Biochemist: The target is a cysteine dioxygenase family protein from Actinocorallia: MTVTATDTGTRALSARARSLAEDSAEWLHRVRLDPQGRWYERLHADADHEVWIISWLPGQSTGFHDHGGSAGAFAVVLGELQEALPEGPDVRTLEGGQVRGFGGHHVHDVRNVSGAPAVSVHVYAPPLSRMNRYDLDESGELVTLRSESAEDW

The starting nanobody is: QVQLVESGGGPVEAGGSLRLSCAASGRTGFIIAMAWFRQAPGKEREFLSVLDFNEDSTSIADSVKGRFTMSRDPAKITVYLQMNGLKPEDTAVYYCAAEEDYNSDDYDRPEDYDDWGQGTQVTVSS

Computed backbone of the complex, before any changes:
């Protein structure tokens, strides 16, 4: 994978995720399905960014979480995923070939609400070091459930 | 659905100024960037400026740099185009556009934008 020194903007991360999705023949054979929870594997990591591949059986989700200050992007390769934001009830469905890029303060919940497995590729810059997980209270405010570090995954 | 509504166009004398507004409504939480384009009769749409909400950054076309400035309302999804030193060749319909996917590294291609306003006419008289 080639990364330029200026590749940390969200548009550049999104382009990276799209390129990885377009090249999925190089890595799709590695993908597994795990009924106990999302399956994931790191494809690449260096000082500037890291890349994960994730599979999602129907009903599997992240819950609301942030990225510890890292910017990121994900591209859907197979199936579809739904992104929800804490600010409102609306959701966005991403199908194969579509990409979502986000800045370092982004909070979202990504879920497979379809009846078929989904596969996605995720790019983060800098590499993930922390992740906070959240719930929403009845007024729609984020309530921290826990914090994770790179050692937890 | 996202709806974009431009306002602030109209007639103006050469050398004058106008401020265009574009208000977004509907499903706006997923908008990642908003842009201004213009189209003069018989010409293709021309990129003017883009504001990226993830990076809180702007880019502006060289042809209008120094005369046009893009900004946003911090409280809502509304962007502005301040146009100074207007010339007759600035006469065009001005369009607001919104992007929900980064479809490329580029931001100056109309085909990469998901939502468009109906446009507002700017007419610059000599």
């Amino acid at each position: 994978m080639t990364v330029t020194a200026t590749d940390t903007g969200t548009r550049a991360l999104s382009a990276r995720a799209r390129s990885l999705a377009e090249d999925s023949a190089e890595w799709l054979h590695r993908v597994r399905l795990d009924p106990q929870g999302r399956w994931y594997e790191r494809l690449h990591a260096d000082a500037d960014h890291e890349v994960w591949i994730i599979s999602w059986l129907p009903g599997q989700s992240t819950g609301f979480h942030d990225h510890g200050g890292s910017a990121g992007a994900f591209a859907v390769v197979l199936g579809e995923l739904q992104e929800a934001l804490p600010e409102g009830p609306d959701v966005r469905t991403l199908e194969g070939g579509q990409v979502r890029g986000f800045g370092g303060h982004h909070v979202h919940d990504v879920r497979n609400v379809s009846g078929a497995p989904a596969v996605s590729v995720h790019v983060y810059a800098p590499p993930l070091s922390r992740m906070n997980r959240y719930d929403l209270d009845e007024s729609g405010e984020l309530v921290t459930l826990r914090s994770e570090s790179a050692e937890d995954w | 659905q996202v709806q974009l509504v431009e306002s602030g166009g109209g007639p103006v004398e050469a050398g004058g100024s106008l401020r265009l507004s574009c208000a977004a409504s509907g499903r706006t939480g997923f908008i990642i960037a908003m842009a201004w384009f213009r189209q003069a009769p018989g010409k293709e749409r021309e990129f003017l400026s883009v504001l990226d909400f993830n990076e809180d950054s702007t880019s502006i076309a060289d042809s209008v740099k120094g005369r046009f400035t893009m900004s946003r309302d911090p409280a809502k999804i509304t962007v502005y185009l301040q146009m100074n030193g207007l010339k007759p060749e600035d006469t065009a319909v001005y369009y607001c556009a919104a992007e929900e996917d980064y479809n490329s590294d580029d931001y100056d291609r109309p085909e990469d934008y998901d939502d468009w306003g109906q446009g507002t006419q700017v007419t610059v008289s000599s």

Structural biologist: All structures and binding changes here are computed predictions, unconfirmed by measurement.

Biochemist: Numbering each chain sequentially, what does the nanobody mutation Phe30Leu in CDR1 do?

Structural biologist: It is predicted to impair binding severely. Phe30 rests against the target's Glu83, Leu85, Asp90, Val91 and Arg92, whereas the leucine variant cannot be placed reliably. A broad, flat ring may cover this patch better than a branched chain.

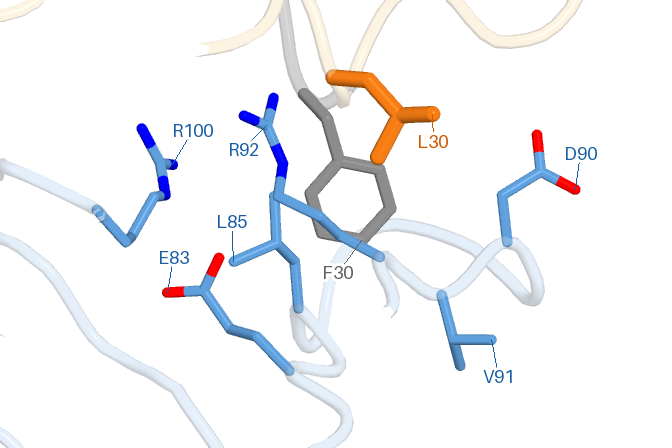
Phe30Leu near target Glu83, Leu85 and Arg92, with the old side chain gray, the new one orange and target residues blue. In every panel, a dashed line is a polar contact in that particular model; the text counts only contacts that most of the models share.

Biochemist: What about Phe30Asp, with Ser104Pro and Asp105Tyr in CDR3?

Structural biologist: The predicted effect is strongly negative, with no dependable binding geometry. Ser104 and Asp105 only graze the target helix around Arg11. Aspartate at 30 would bring negative charge toward target Glu83 and Asp90, a plausible cost, though this step cannot separate the mutations.

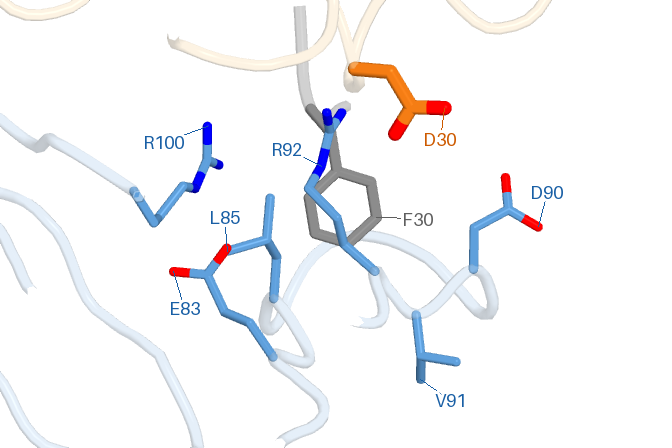
Phe30Asp beside target Glu83, Leu85 and Asp90.

Biochemist: And Arg27Met with Ala33Tyr, both in CDR1?

Structural biologist: The pair underperforms badly in silico, and its placement is uncertain. Arg27 lies against target Asp90 and hydrogen-bonds to the Val91 backbone. Methionine would relieve possible repulsion from target Arg92 but forfeit that bond. Ala33 just reaches target Arg11, so tyrosine might crowd it.

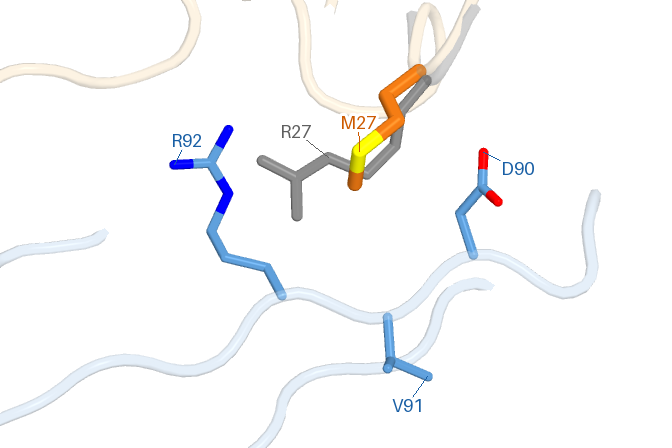
Arg27Met with target Asp90, Val91 and Arg92.

Biochemist: How do Phe30Trp, Glu55Asn in CDR2 and Asp101Trp in CDR3 fare?

Structural biologist: Predicted binding is about unchanged. Trp30 keeps most of phenylalanine's contacts. Asn55 loses glutamate's hydrogen bond to the target Thr10 backbone, and Trp101 replaces a salt bridge to target Arg92 with packing. Elsewhere, the binder's Tyr102 gains packing while its Asp52 loses a salt bridge to target Arg11. Gains and losses may cancel, and the starting sequence remains the working design.

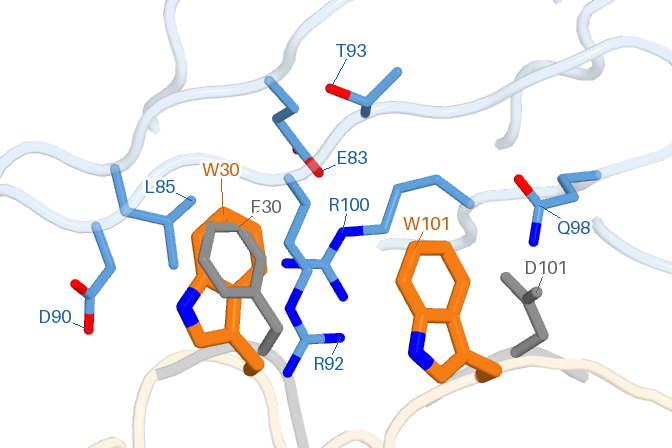
Phe30Trp and Asp101Trp among target Leu85, Arg92 and Gln98.

Biochemist: What happens with Ile32Glu in CDR1, plus Asp101Glu and Ser104Leu?

Structural biologist: Together they are predicted to impair binding greatly, and no convincing complex emerges. Ile32 and Ser104 make only glancing contacts beforehand, while Asp101 pairs with target Arg92. Those contacts don't reveal which change is responsible.

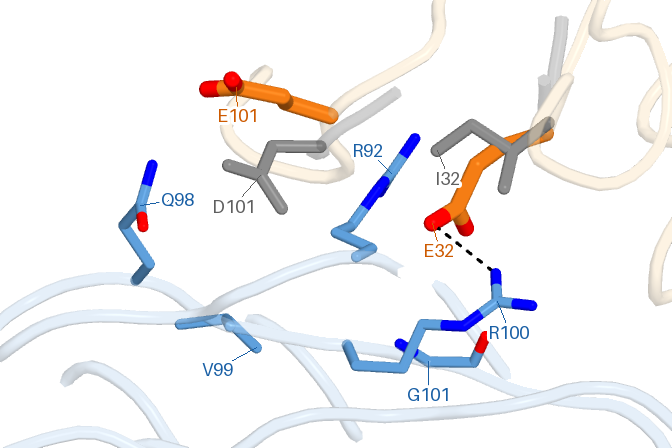
Asp101Glu and Ile32Glu near target Arg92, Arg100 and Gly101.

Biochemist: And Glu55Tyr alone?

Structural biologist: Its predicted effect is sharply negative. Glu55 sits against target Gly9 and hydrogen-bonds to the Thr10 backbone, while the variant has no trustworthy placement. Since the smaller asparagine is tolerated in combination, bulk may matter more than the lost bond.

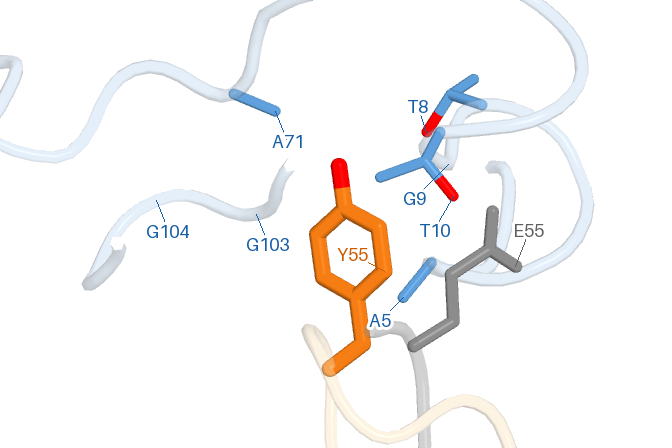
Glu55Tyr beside target Gly9 and Thr10.

Biochemist: What of Asn54Asp and Glu55Asp in CDR2, with Glu100Asp in CDR3?

Structural biologist: This step underperforms heavily in silico, leaving the interface unresolved. Asn54 contacts target Thr10 and Phe102 and hydrogen-bonds to the Gly101 backbone, and aspartate lacks its donor group. Shortening Glu55 could also strain its bond to target Thr10. Glu100 has a backbone hydrogen bond with target Arg92, and its share of the loss is unclear.

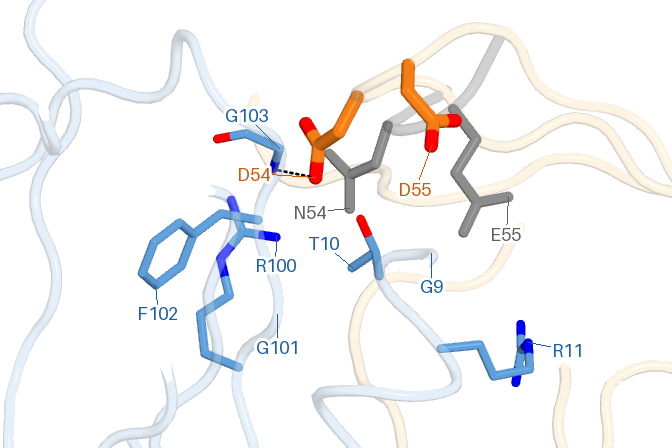
Asn54Asp and Glu55Asp near target Thr10, Gly101 and Phe102.

Biochemist: How about Tyr102Ile and Ser104His in CDR3?

Structural biologist: They are predicted to impair binding. Ile102 keeps a backbone hydrogen bond with target Arg18 but loses tyrosine's packing against Thr10, Arg11 and Ser14. His104 gains a backbone hydrogen bond with target Arg11, and the binder's Asp105 pairs with Arg18. The lost coverage of the helix may outweigh both.

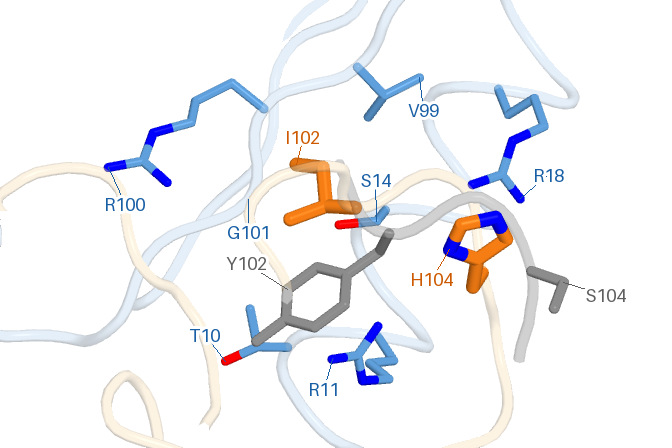
Tyr102Ile and Ser104His with target Arg11, Ser14 and Arg18.

Biochemist: And Asp52Thr in CDR2, with Tyr102Glu and Asp105Phe?

Structural biologist: The predicted effect is very negative, and the new contacts are uncertain. This removes both the carboxylate that pairs with target Arg11 and the ring lying along that helix, while enlarging a residue with little contact. Any of these could contribute.

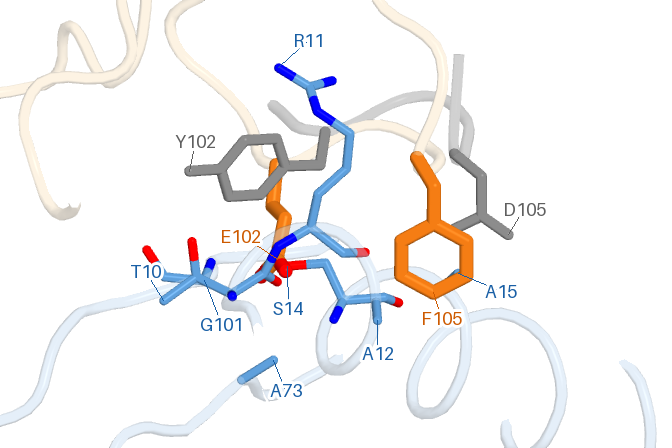
Tyr102Glu and Asp105Phe, overlaid on the earlier design's pose, near target Arg11, Ser14 and Ala15.

Biochemist: What does Asp52Ser do by itself?

Structural biologist: It underperforms by a wide margin in silico, with no reliable fit. Serine cannot replace the salt bridge to target Arg11. Yet the double-tryptophan variant keeps Asp52 and loses that bridge at no net cost, so the aspartate may also support the binder's local structure.

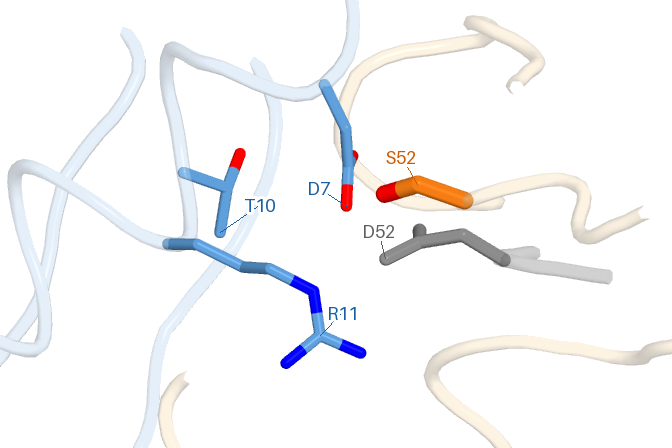
Asp52Ser near target Asp7, Thr10 and Arg11.

Biochemist: And Phe30Met?

Structural biologist: It is predicted to impair binding drastically. Phenylalanine's packing around target Leu85 gives way to an ill-defined complex. With leucine also failing and tryptophan tolerated in combination, the patch seems to prefer an aromatic ring. The working design is still the original.

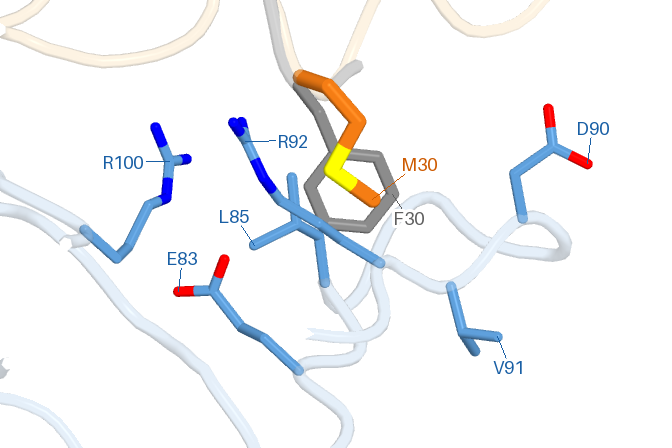
Phe30Met beside target Leu85, Val91 and Arg92.

Biochemist: What about Asp101Glu alone?

Structural biologist: It far outperforms the starting sequence in silico and becomes the working design. Aspartate's salt bridge to target Arg92 is exchanged for packing and a hydrogen bond with Gln98, presumably through glutamate's longer reach. The binder's Tyr102 also trades target Thr10 and Gly101 for Ala15, Arg18 and Val99. The earlier loss with this mutation therefore seems to involve Ile32Glu, Ser104Leu or both.

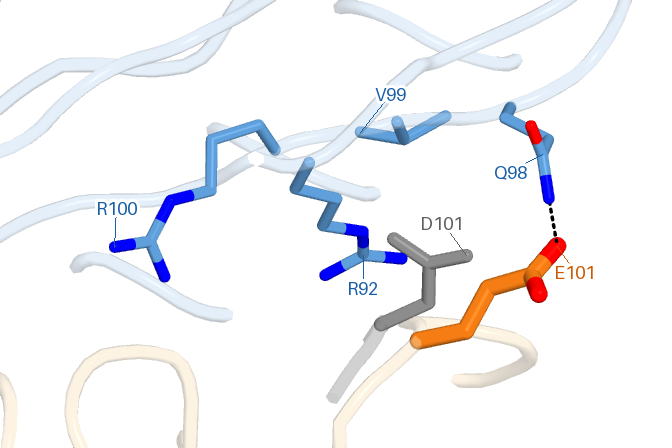
Asp101Glu with target Arg92, Gln98 and Val99.

Biochemist: How do Ile32Gln, Asp105Leu and Asp106Glu fare on that background?

Structural biologist: They are predicted to improve binding, and all join the working design. These positions previously have little or no contact. Now Gln32 hydrogen-bonds to the target Gly101 backbone, Leu105 offers a nonpolar surface to target Ala12 and Ala15, and Glu106 in CDR3 has a backbone hydrogen bond with Arg11. The binder's Glu101 gains salt bridges to target Arg18 and Arg92, while its Asp52 loses the one to Arg11. No single mutation can take the credit.

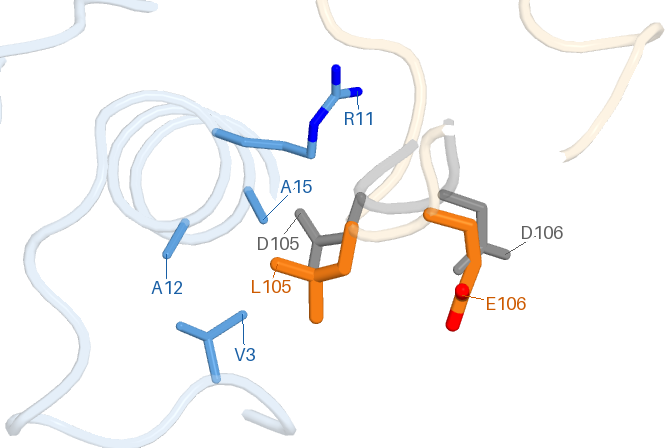
Asp105Leu and Asp106Glu near target Arg11, Ala12 and Ala15.

Biochemist: And Ala33Ser in CDR1 with Asn103Lys in CDR3?

Structural biologist: The predicted effect is positive, so both are carried forward. Before and after, position 33 only brushes target Arg11, and position 103 target Arg18. The contacts don't explain the gain.

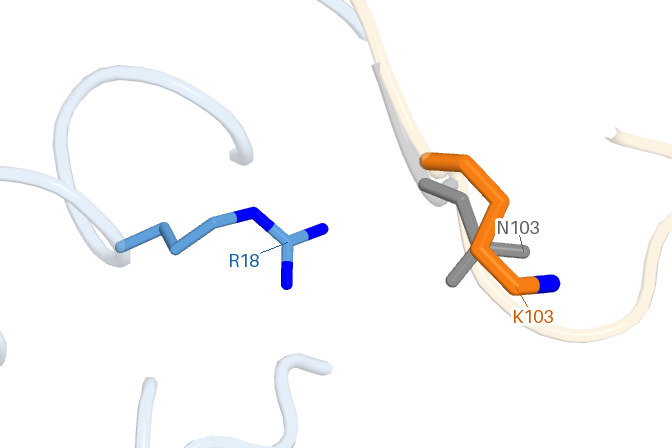
Asn103Lys beside target Arg18.

Biochemist: What does Glu106Gln do?

Structural biologist: The predicted effect is roughly neutral, and the working design keeps glutamate. Glutamine retains the backbone hydrogen bond with target Arg11 but loses packing against Thr2 and Thr4, suggesting that neither this packing nor the charge matters much.

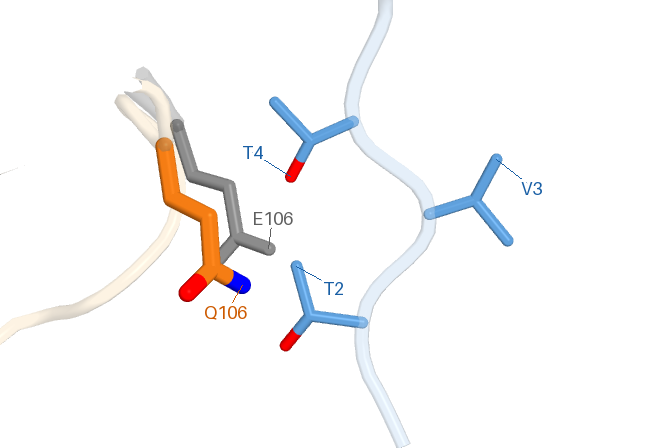
Glu106Gln near target Thr2, Val3 and Thr4.

Biochemist: Which design comes out best overall?

Structural biologist: The one carrying Ile32Gln, Ala33Ser, Asp101Glu, Asn103Lys, Asp105Leu and Asp106Glu. It has a confidently modelled interface and far outperforms the start in silico: QVQLVESGGGPVEAGGSLRLSCAASGRTGFIQSMAWFRQAPGKEREFLSVLDFNEDSTSIADSVKGRFTMSRDPAKITVYLQMNGLKPEDTAVYYCAAEEEYKSLEYDRPEDYDDWGQGTQVTVSS

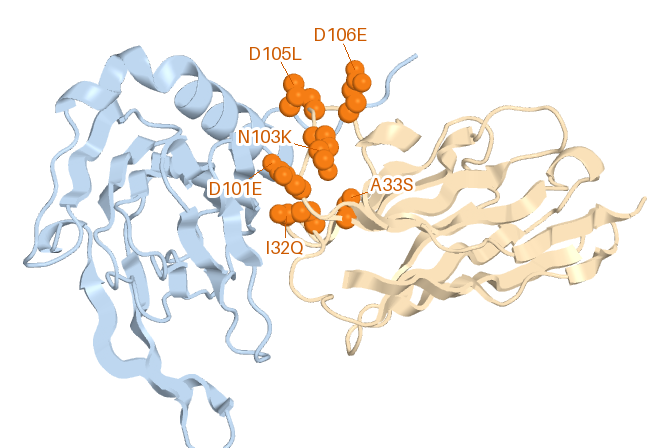
The final complex, with the target pale blue, the binder pale orange and side chains that differ from the start as orange spheres.

Biochemist: So what does this target want from a binder?

Structural biologist: The predictions favor an aromatic ring at binder position 30, against the target patch around Leu85, and probably tyrosine at 102, along the helix bearing Arg11. They also favor well-placed acids facing the target's arginines: Glu99 for Arg11, and Glu101, the clearest single gain, for Arg18 and Arg92.

Polar Gln32 and nonpolar Leu105 are favored as part of a group, as are Ser33 and Lys103. In the final model, binder residues 105 to 108 also lie along the target's N-terminal segment, though position 106 accepts glutamine too.

The predictions argue against nonaromatic replacements at 30, serine in place of Asp52 and bulky tyrosine at 55. Less certainly, since they change only in combinations, Arg27 and Asn54 are worth keeping.